Q: An aspartate sits midway along a helix of the target, bacterial 7,8-dihydroneopterin aldolase, with a nanobody's aromatic rings gathered around it.

The target sequence is: MSVKGDRITLSNMVFYGYHGVFEGEKELGQRFEVDVELHMSLLVPGQTDDLEQSVNYVDVYTIVQDIVQERTYNLIEAVAENIAGEILSAYSVDYVVVRVRKPSVPMGGVIDHVEVEITRHSRG

The starting nanobody is: QVQLQESGGGLVQAGGSLRLSCAASGRDDSTRAMGWFRQAPGKEREFVAAIYWIASYTNYADSVKGRFTISRDNAKNTVYLQMNSLKPEDTAVYYCAAGKFLSLRGKADYWGQGTQVTVSS

Computed backbone of the complex, before any changes:
């Protein structure tokens, strides 16, 4: 029986990264904020108190940190896509939700941030 | 201090294979990644592959995806790079690297001395 809504959420992970299409963004960098939701049943790990039945979220944090902090992409859509892909490759989750926030965009106006949110399901 | 010892370089014909090894000594908990960079004559050093001590997390440069495989032996503190389907453009000095992270921008905390890989046509 699937337990609807079970998930592990890593909220507002903040890293300095060098993503963007403009050269200034690639050279100077900026702050990025990331959320990750791991949608999976938590029944078995909850019953057994066994980390092997769950996901070590310190490992997930490290994956996200590497992608955001140490890699360079043009679009935050690509940042989110790579985070989701690596998580799905490393762990048995039903699906992952990834949100990436970029606090400043050269739009000629004032905005708090731009956020990309994606959902990706395991292939099997 | 972390010290890195590469081995396995050499001359190989196009389409062939080589396996590089990098043994680390003095590694501590702050060293979370090991991997490989390469530098061809007249070009900047470029990222090849990295492996982290967490869950089979690996990262590859686009130019080597599907042809190169990075792996590790935790008991020996050794990282391997299996290079298949080698091309003349893979000719370079290959450097082992280690650190908290290995950056596509060429950042690492520790570097090996390099091993030459030459791929003839």
């Amino acid at each position: 029986m699937s337990v609807k809504g079970d998930r592990i959420t890593l909220s507002n992970m903040v890293f300095y990264g060098y993503h963007g299409v403009f050269e200034g963004e690639k050279e100077l960098g900026q702050r990025f904020e990331v959320d990750v939701e791991l949608h999976m049943s938590l029944l078995v790990p909850g019953q057994t108190d066994d980390l092997e039945q769950s996901v070590n979220y310190v490992d997930v944090y490290t994956i996200v940190q590497d992608i955001v902090q140490e890699r360079t992409y043009n679009l935050i859509e690509a940042v989110a896509e790579n985070i989701a892909g690596e998580i799905l490759s490393a762990y048995s989750v039903d699906y992952v939700v990834v949100r990436v926030r970029k606090p400043s965009v050269p739009m000629g106006g004032v905005i708090d941030h731009v956020e990309v949110e994606i959902t990706r399901h395991s292939r099997g | 201090q972390v010290q890195l010892q590469e081995s396995g370089g050499g001359l190989v014909q196009a389409g062939g294979s080589l396996r590089l090894s990098c043994a680390a000594s003095g590694r501590d908990d702050s060293t979370r990644a090991m991997g490989w960079f390469r530098q061809a004559p007249g070009k900047e050093r470029e990222f090849v592959a990295a492996i982290y001590w967490i869950a089979s997390y690996t990262n590859y440069a686009d130019s080597v995806k599907g042809r190169f495989t990075i792996s590790r032996d935790n008991a020996k503190n050794t990282v391997y790079l299996q290079m298949n389907s080698l091309k003349p453009e893979d000719t370079a000095v290959y450097y082992c690297a280690a650190g908290k992270f290995l950056s596509l921008r060429g950042k690492a905390d520790y570097w090996g001395q390099g091993t030459q890989v030459t791929v003839s046509s």

How do they meet?

A: That aspartate is Asp66, counting sequentially along each chain, with no antibody numbering scheme. The binder's CDR2 and CDR3 loops cover its helix and reach the following loop at target Arg71. All structures and binding outcomes here are predictions, untested by experiment. Each round compares a mutation with the baseline, the best design so far.

Q: What does binder Phe101 to Tyr do in CDR3?

A: Predicted binding is weaker. Phe101 rests against target Thr62, Gln65, Asp66 and Glu70, while the variant has no reliable pose. Tyrosine adds only a hydroxyl, which may lack room or a hydrogen-bond partner despite the polar surroundings.

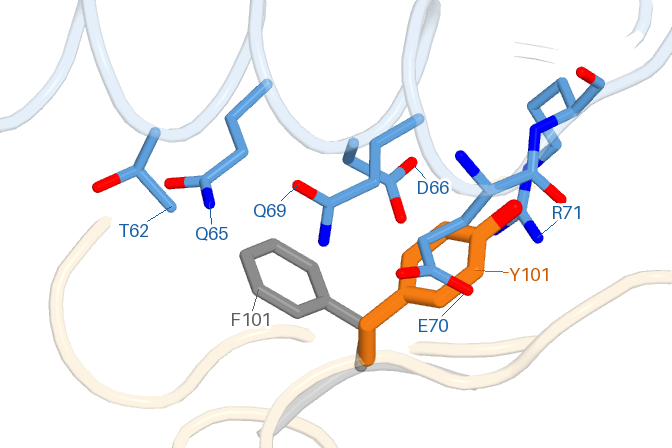
Phe101 to Tyr is overlaid on the baseline pose, with the old side chain gray, the new one orange and target residues, including Gln65, Asp66 and Glu70, blue. These views use one predicted model apiece and draw its polar contacts as dashes; the text counts only contacts that most of the models share.

Q: And binder Tyr57 to Arg, in CDR2?

A: It ranks worse. Tyr57 lies against target Ile63, Asp66 and Glu86 and hydrogen-bonds to Asp66. Arginine might seem suited to those acids, but its placement is uncertain. A flexible cation probably cannot replace a ring that also covers nonpolar Ile63.

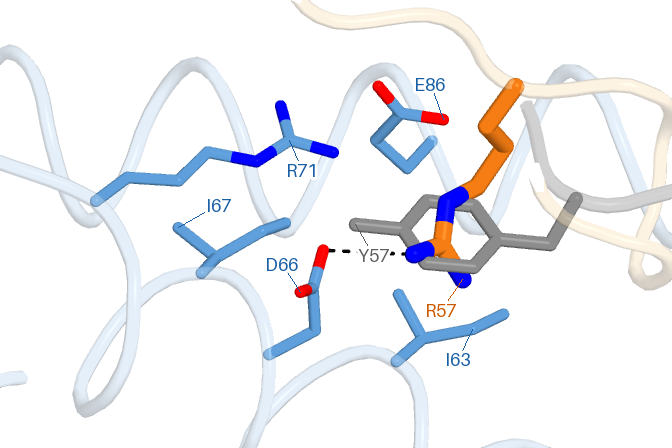
Tyr57 to Arg is shown with target Ile63, Asp66 and Glu86.

Q: What about binder Arg32 to Gln, in CDR1?

A: Predicted binding is far weaker. Arg32 only grazes target Thr62, and the variant cannot be placed reliably, so the contacts do not explain so large a drop. Losing a positive charge near an acidic surface is one possibility.

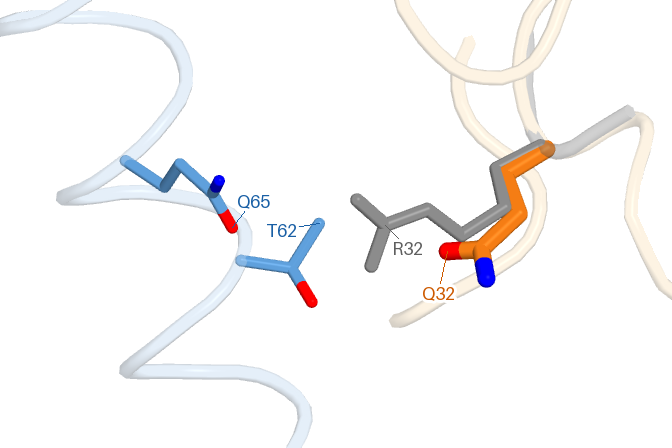
Arg32 to Gln is overlaid on the baseline pose beside target Thr62 and Gln65.

Q: How does binder Leu102 to Phe fare in CDR3?

A: It is far inferior by the score. Leu102 just brushes target Asp66 and Glu70, and no dependable pose emerges with phenylalanine. Such light contact explains little, though the bulkier ring might disturb the loop's shape.

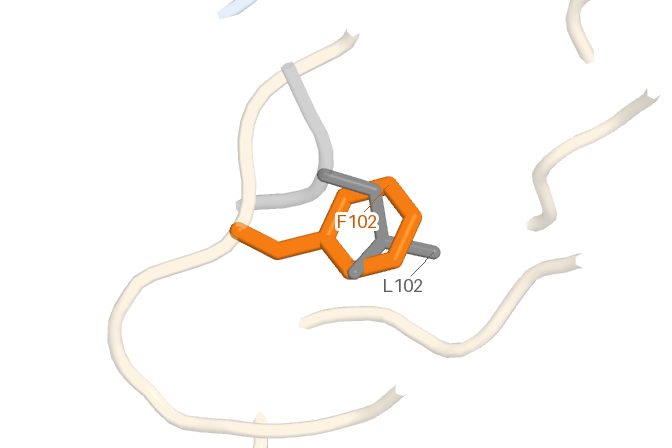
Leu102 to Phe is overlaid on the baseline pose, with no target residue close enough to draw.

Q: And next door, binder Ser103 to Ile?

A: That ranks worse. Ser103 makes slight contact with target Glu70, and the variant's position is unresolved. A branched, nonpolar side chain plausibly suits the edge of a carboxylate less well than a small hydroxyl does.

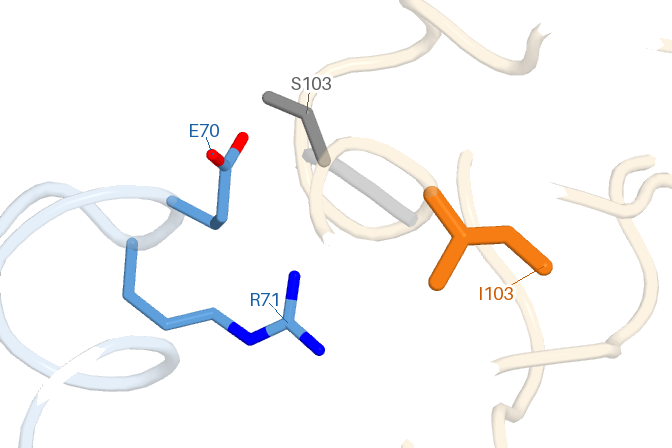
Ser103 to Ile is overlaid on the baseline pose near target Glu70 and Arg71.

Q: What comes of binder Asn59 to Arg, in CDR2?

A: Weaker predicted binding. Asn59 sits against target Arg71, whereas the variant yields no trustworthy contacts. Placing a long cation beside another could cause both crowding and repulsion.

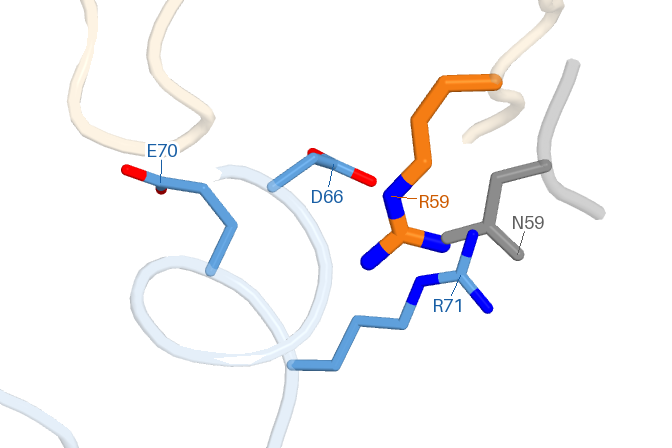
Asn59 to Arg appears with target Asp66, Glu70 and Arg71.

Q: What about binder Tyr52 to Thr, also in CDR2?

A: The design ranks far worse. Tyr52 presses against target Asp66 and hydrogen-bonds to it. With threonine the pose is uncertain. It keeps a hydroxyl, but probably on too short a side chain to reach the aspartate.

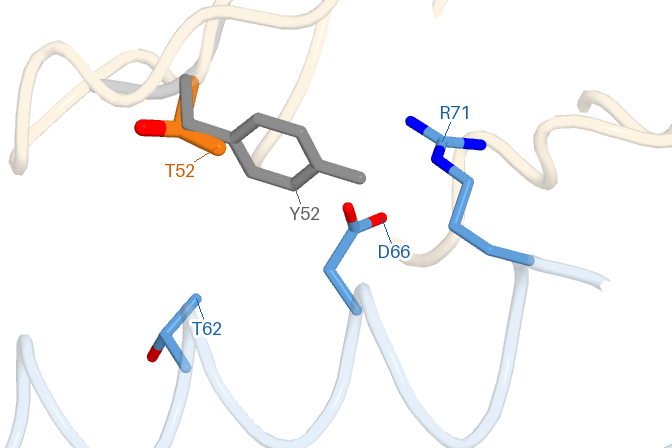
Tyr52 to Thr is overlaid on the baseline pose near target Thr62, Asp66 and Arg71.

Q: How does binder Tyr57 to Pro compare?

A: By the score it is far inferior. Tyrosine's packing around target Ile63 and its hydrogen bond to Asp66 give way to an unreliable pose. Proline has neither the reach nor a donor group, and it may also distort the backbone.

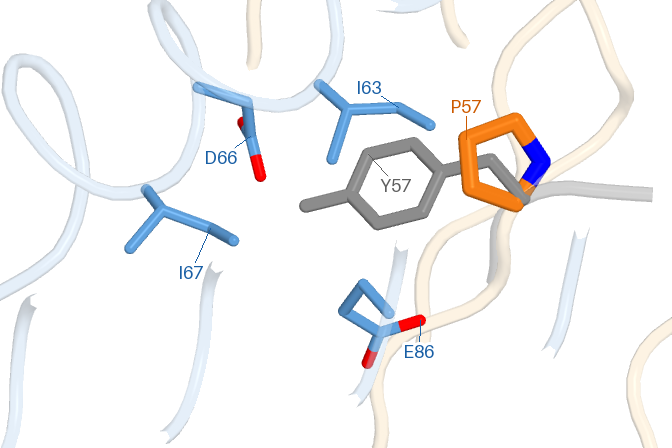
Tyr57 to Pro is overlaid on the baseline pose among target Ile63, Asp66, Ile67 and Glu86.

Q: And binder Tyr52 to Pro?

A: Predicted binding is much weaker, and the nanobody has no well-defined placement. Proline cannot donate the hydrogen bond that tyrosine gives target Asp66, and its constrained backbone could reshape CDR2.

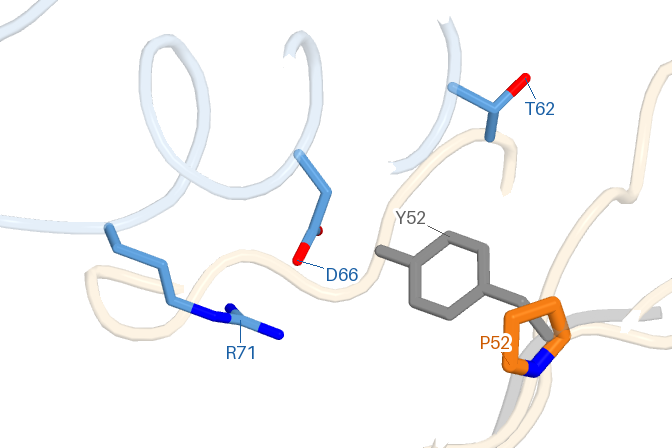
Tyr52 to Pro is overlaid on the baseline pose beside target Thr62, Asp66 and Arg71.

Q: What does binder Ile54 to Leu do in CDR2?

A: It ranks far worse. Ile54 fits against target Asp59, Thr62 and Ile63, while the leucine variant has no credible pose. The side chains are isomers, so the inference is that branching near the backbone matters here, beyond simply being hydrophobic.

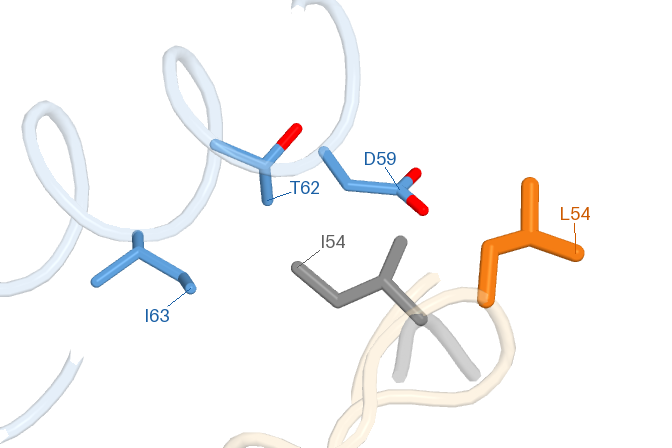
Ile54 to Leu is overlaid on the baseline pose with target Asp59, Thr62 and Ile63.

Q: What happens with binder Tyr52 to His?

A: The result is far inferior by the score, and its contacts are uncertain. Histidine is aromatic and can donate a hydrogen bond, but its shorter reach may miss the geometry that tyrosine achieves at target Asp66.

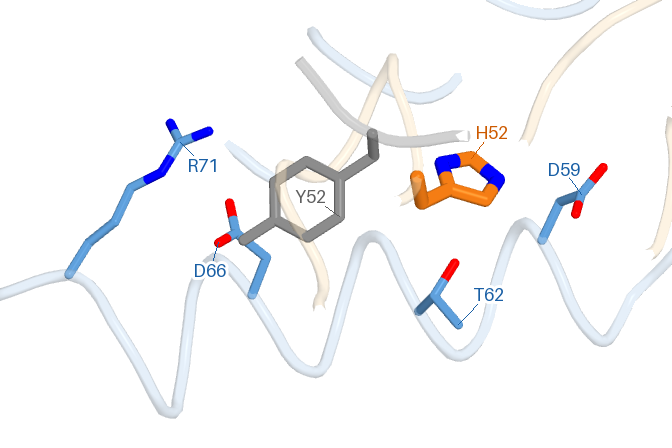
Tyr52 to His is shown with target Asp59, Thr62, Asp66 and Arg71.

Q: And binder Ala55 to Gly, in CDR2?

A: Predicted binding weakens. Ala55 nestles against target Tyr91, and the glycine variant cannot be positioned with confidence. Removing the methyl probably costs a small nonpolar contact and may loosen the loop.

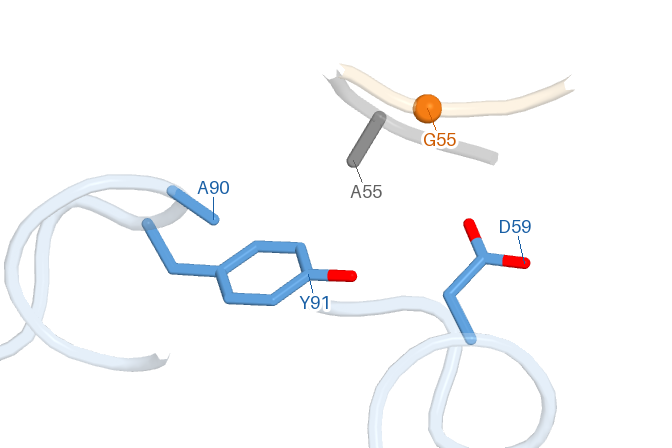
Ala55 to Gly is overlaid on the baseline pose near target Asp59, Ala90 and Tyr91.

Q: Where does binder Tyr57 to Glu land?

A: It ranks much worse, without a dependable pose. Tyrosine covers target Ile63 and donates a hydrogen bond to Asp66. Glutamate would instead bring negative charge close to target Asp66 and Glu86, where repulsion is likely.

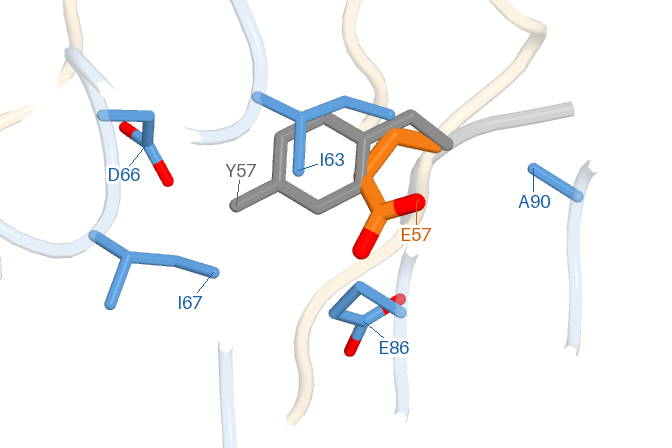
Tyr57 to Glu is overlaid on the baseline pose beside target Ile63, Asp66 and Glu86.

Q: How about binder Tyr52 to Lys?

A: Predicted binding is far weaker. Lysine could in principle pair with target Asp66, but no convincing arrangement replaces tyrosine's packing and hydrogen bond. Together with threonine, proline and histidine, it suggests that this position needs a rigid ring holding a donor at tyrosine's distance.

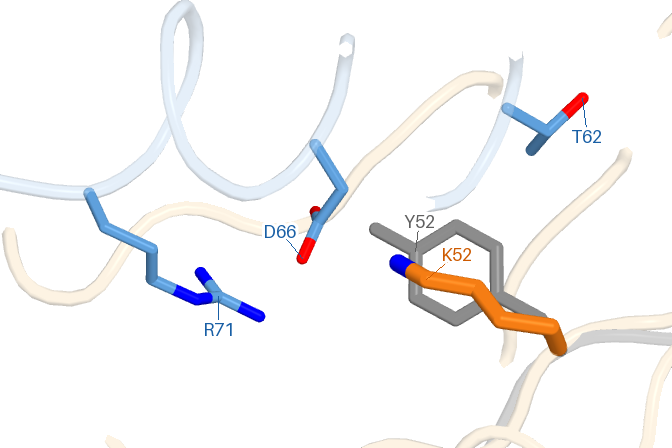
Tyr52 to Lys is overlaid on the baseline pose with target Thr62, Asp66 and Arg71.

Q: What does binder Leu104 to Asp do in CDR3?

A: It ranks far better and replaces the starting design as the baseline. Leu104 lies against target Arg71 and forms a backbone-to-backbone hydrogen bond with Glu70. Aspartate keeps these contacts and adds hydrogen bonds to the backbone and side chain of target Thr72. A carboxylate probably suits this loop because it finds donors there and a positive charge nearby. Elsewhere, binder framework residue Phe47 gains contact with target Arg71, while binder Ile54 loses its packing against target Ile63.

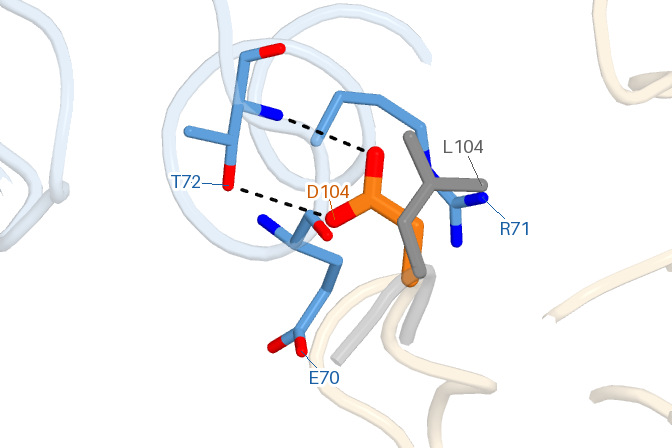
Leu104 to Asp is shown with target Glu70, Arg71 and Thr72.

Q: With Asp104 in place, what does binder Ile54 to Leu do?

A: It is inferior by the score, so isoleucine stays. In this baseline Ile54 rests on target Thr62, whereas leucine only skims target Asp59. Binder Tyr52 and Ala55 gain packing against target Thr62, and binder Asn59 gains a hydrogen bond to target Asp66, but these apparently do not compensate. Leucine loses in both backgrounds, which supports a preference for isoleucine's shape.

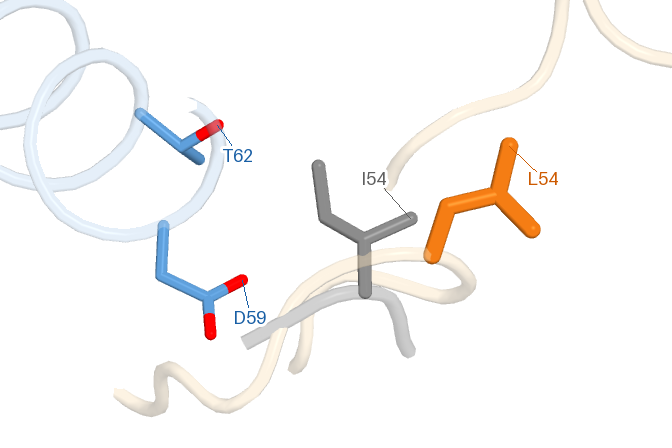
Ile54 to Leu appears beside target Asp59 and Thr62.

Q: And binder Asn59 to Val?

A: Predicted binding is stronger, and the mutation is kept. In the baseline, Asn59 makes only glancing contact with target Asp66 and Arg71. Valine settles against Arg71, and binder Ser103 gains a hydrogen bond to target Glu70. A compact, nonpolar side chain may fit along Arg71 without the crowding or repulsion suspected when the binder carries arginine here.

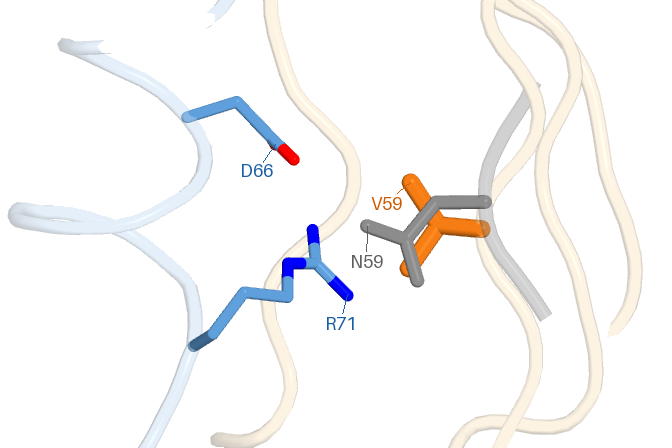
Asn59 to Val is shown with target Asp66 and Arg71.

Q: Which design is best overall?

A: The one carrying Leu104 to Asp and Asn59 to Val. It ranks far better than the start and has a confidently predicted interface.

Its sequence is: QVQLQESGGGLVQAGGSLRLSCAASGRDDSTRAMGWFRQAPGKEREFVAAIYWIASYTVYADSVKGRFTISRDNAKNTVYLQMNSLKPEDTAVYYCAAGKFLSDRGKADYWGQGTQVTVSS

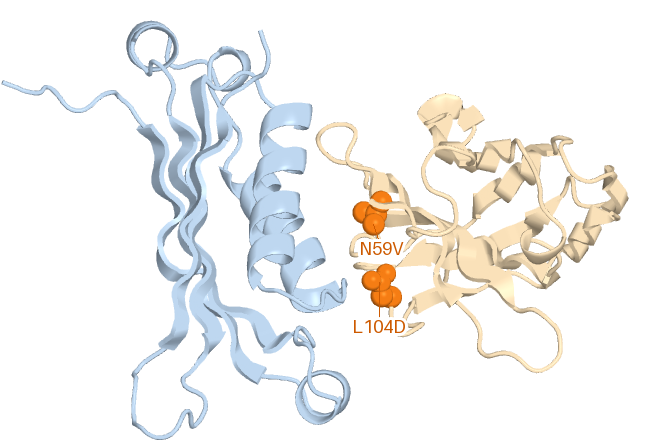
The whole final complex shows the target in pale blue and the binder in pale orange, with the mutated side chains Val59 and Asp104 as orange spheres.

Q: What does this target want from a binder?

A: Along the helix, the predictions favor aromatic rings around target Asp66: binder Tyr52 and Tyr57 for packing and hydrogen bonds, and Phe101 without an added hydroxyl. Beside them, they favor closely fitting nonpolar groups, with binder Ile54 against target Asp59, Thr62 and Ile63 in the final model, and binder Ala55 against target Tyr91.

At the adjoining loop, they favor a short acidic side chain at binder position 104. In the final model, Asp104 forms a salt bridge with target Arg71 and hydrogen-bonds to the backbones of Glu70 and Thr72. Target Arg71 also receives packing from binder Phe47 and the compact Val59, plus a hydrogen bond from the backbone of binder Leu102. Around the edges, binder Ser103 and Arg32 hydrogen-bond to target Glu70 and Thr62 respectively, and binder Arg105 lies against target Tyr18.

The predictions disfavor trading either tyrosine for a charged residue or proline, shortening Tyr52, swapping Ile54 for leucine, stripping Ala55 to glycine, replacing Arg32 with glutamine, adding bulk at binder positions 102 and 103, and putting arginine at binder position 59. They favor keeping rings and a close fit on the acidic helix, and placing negative charge by target Arg71 and Thr72.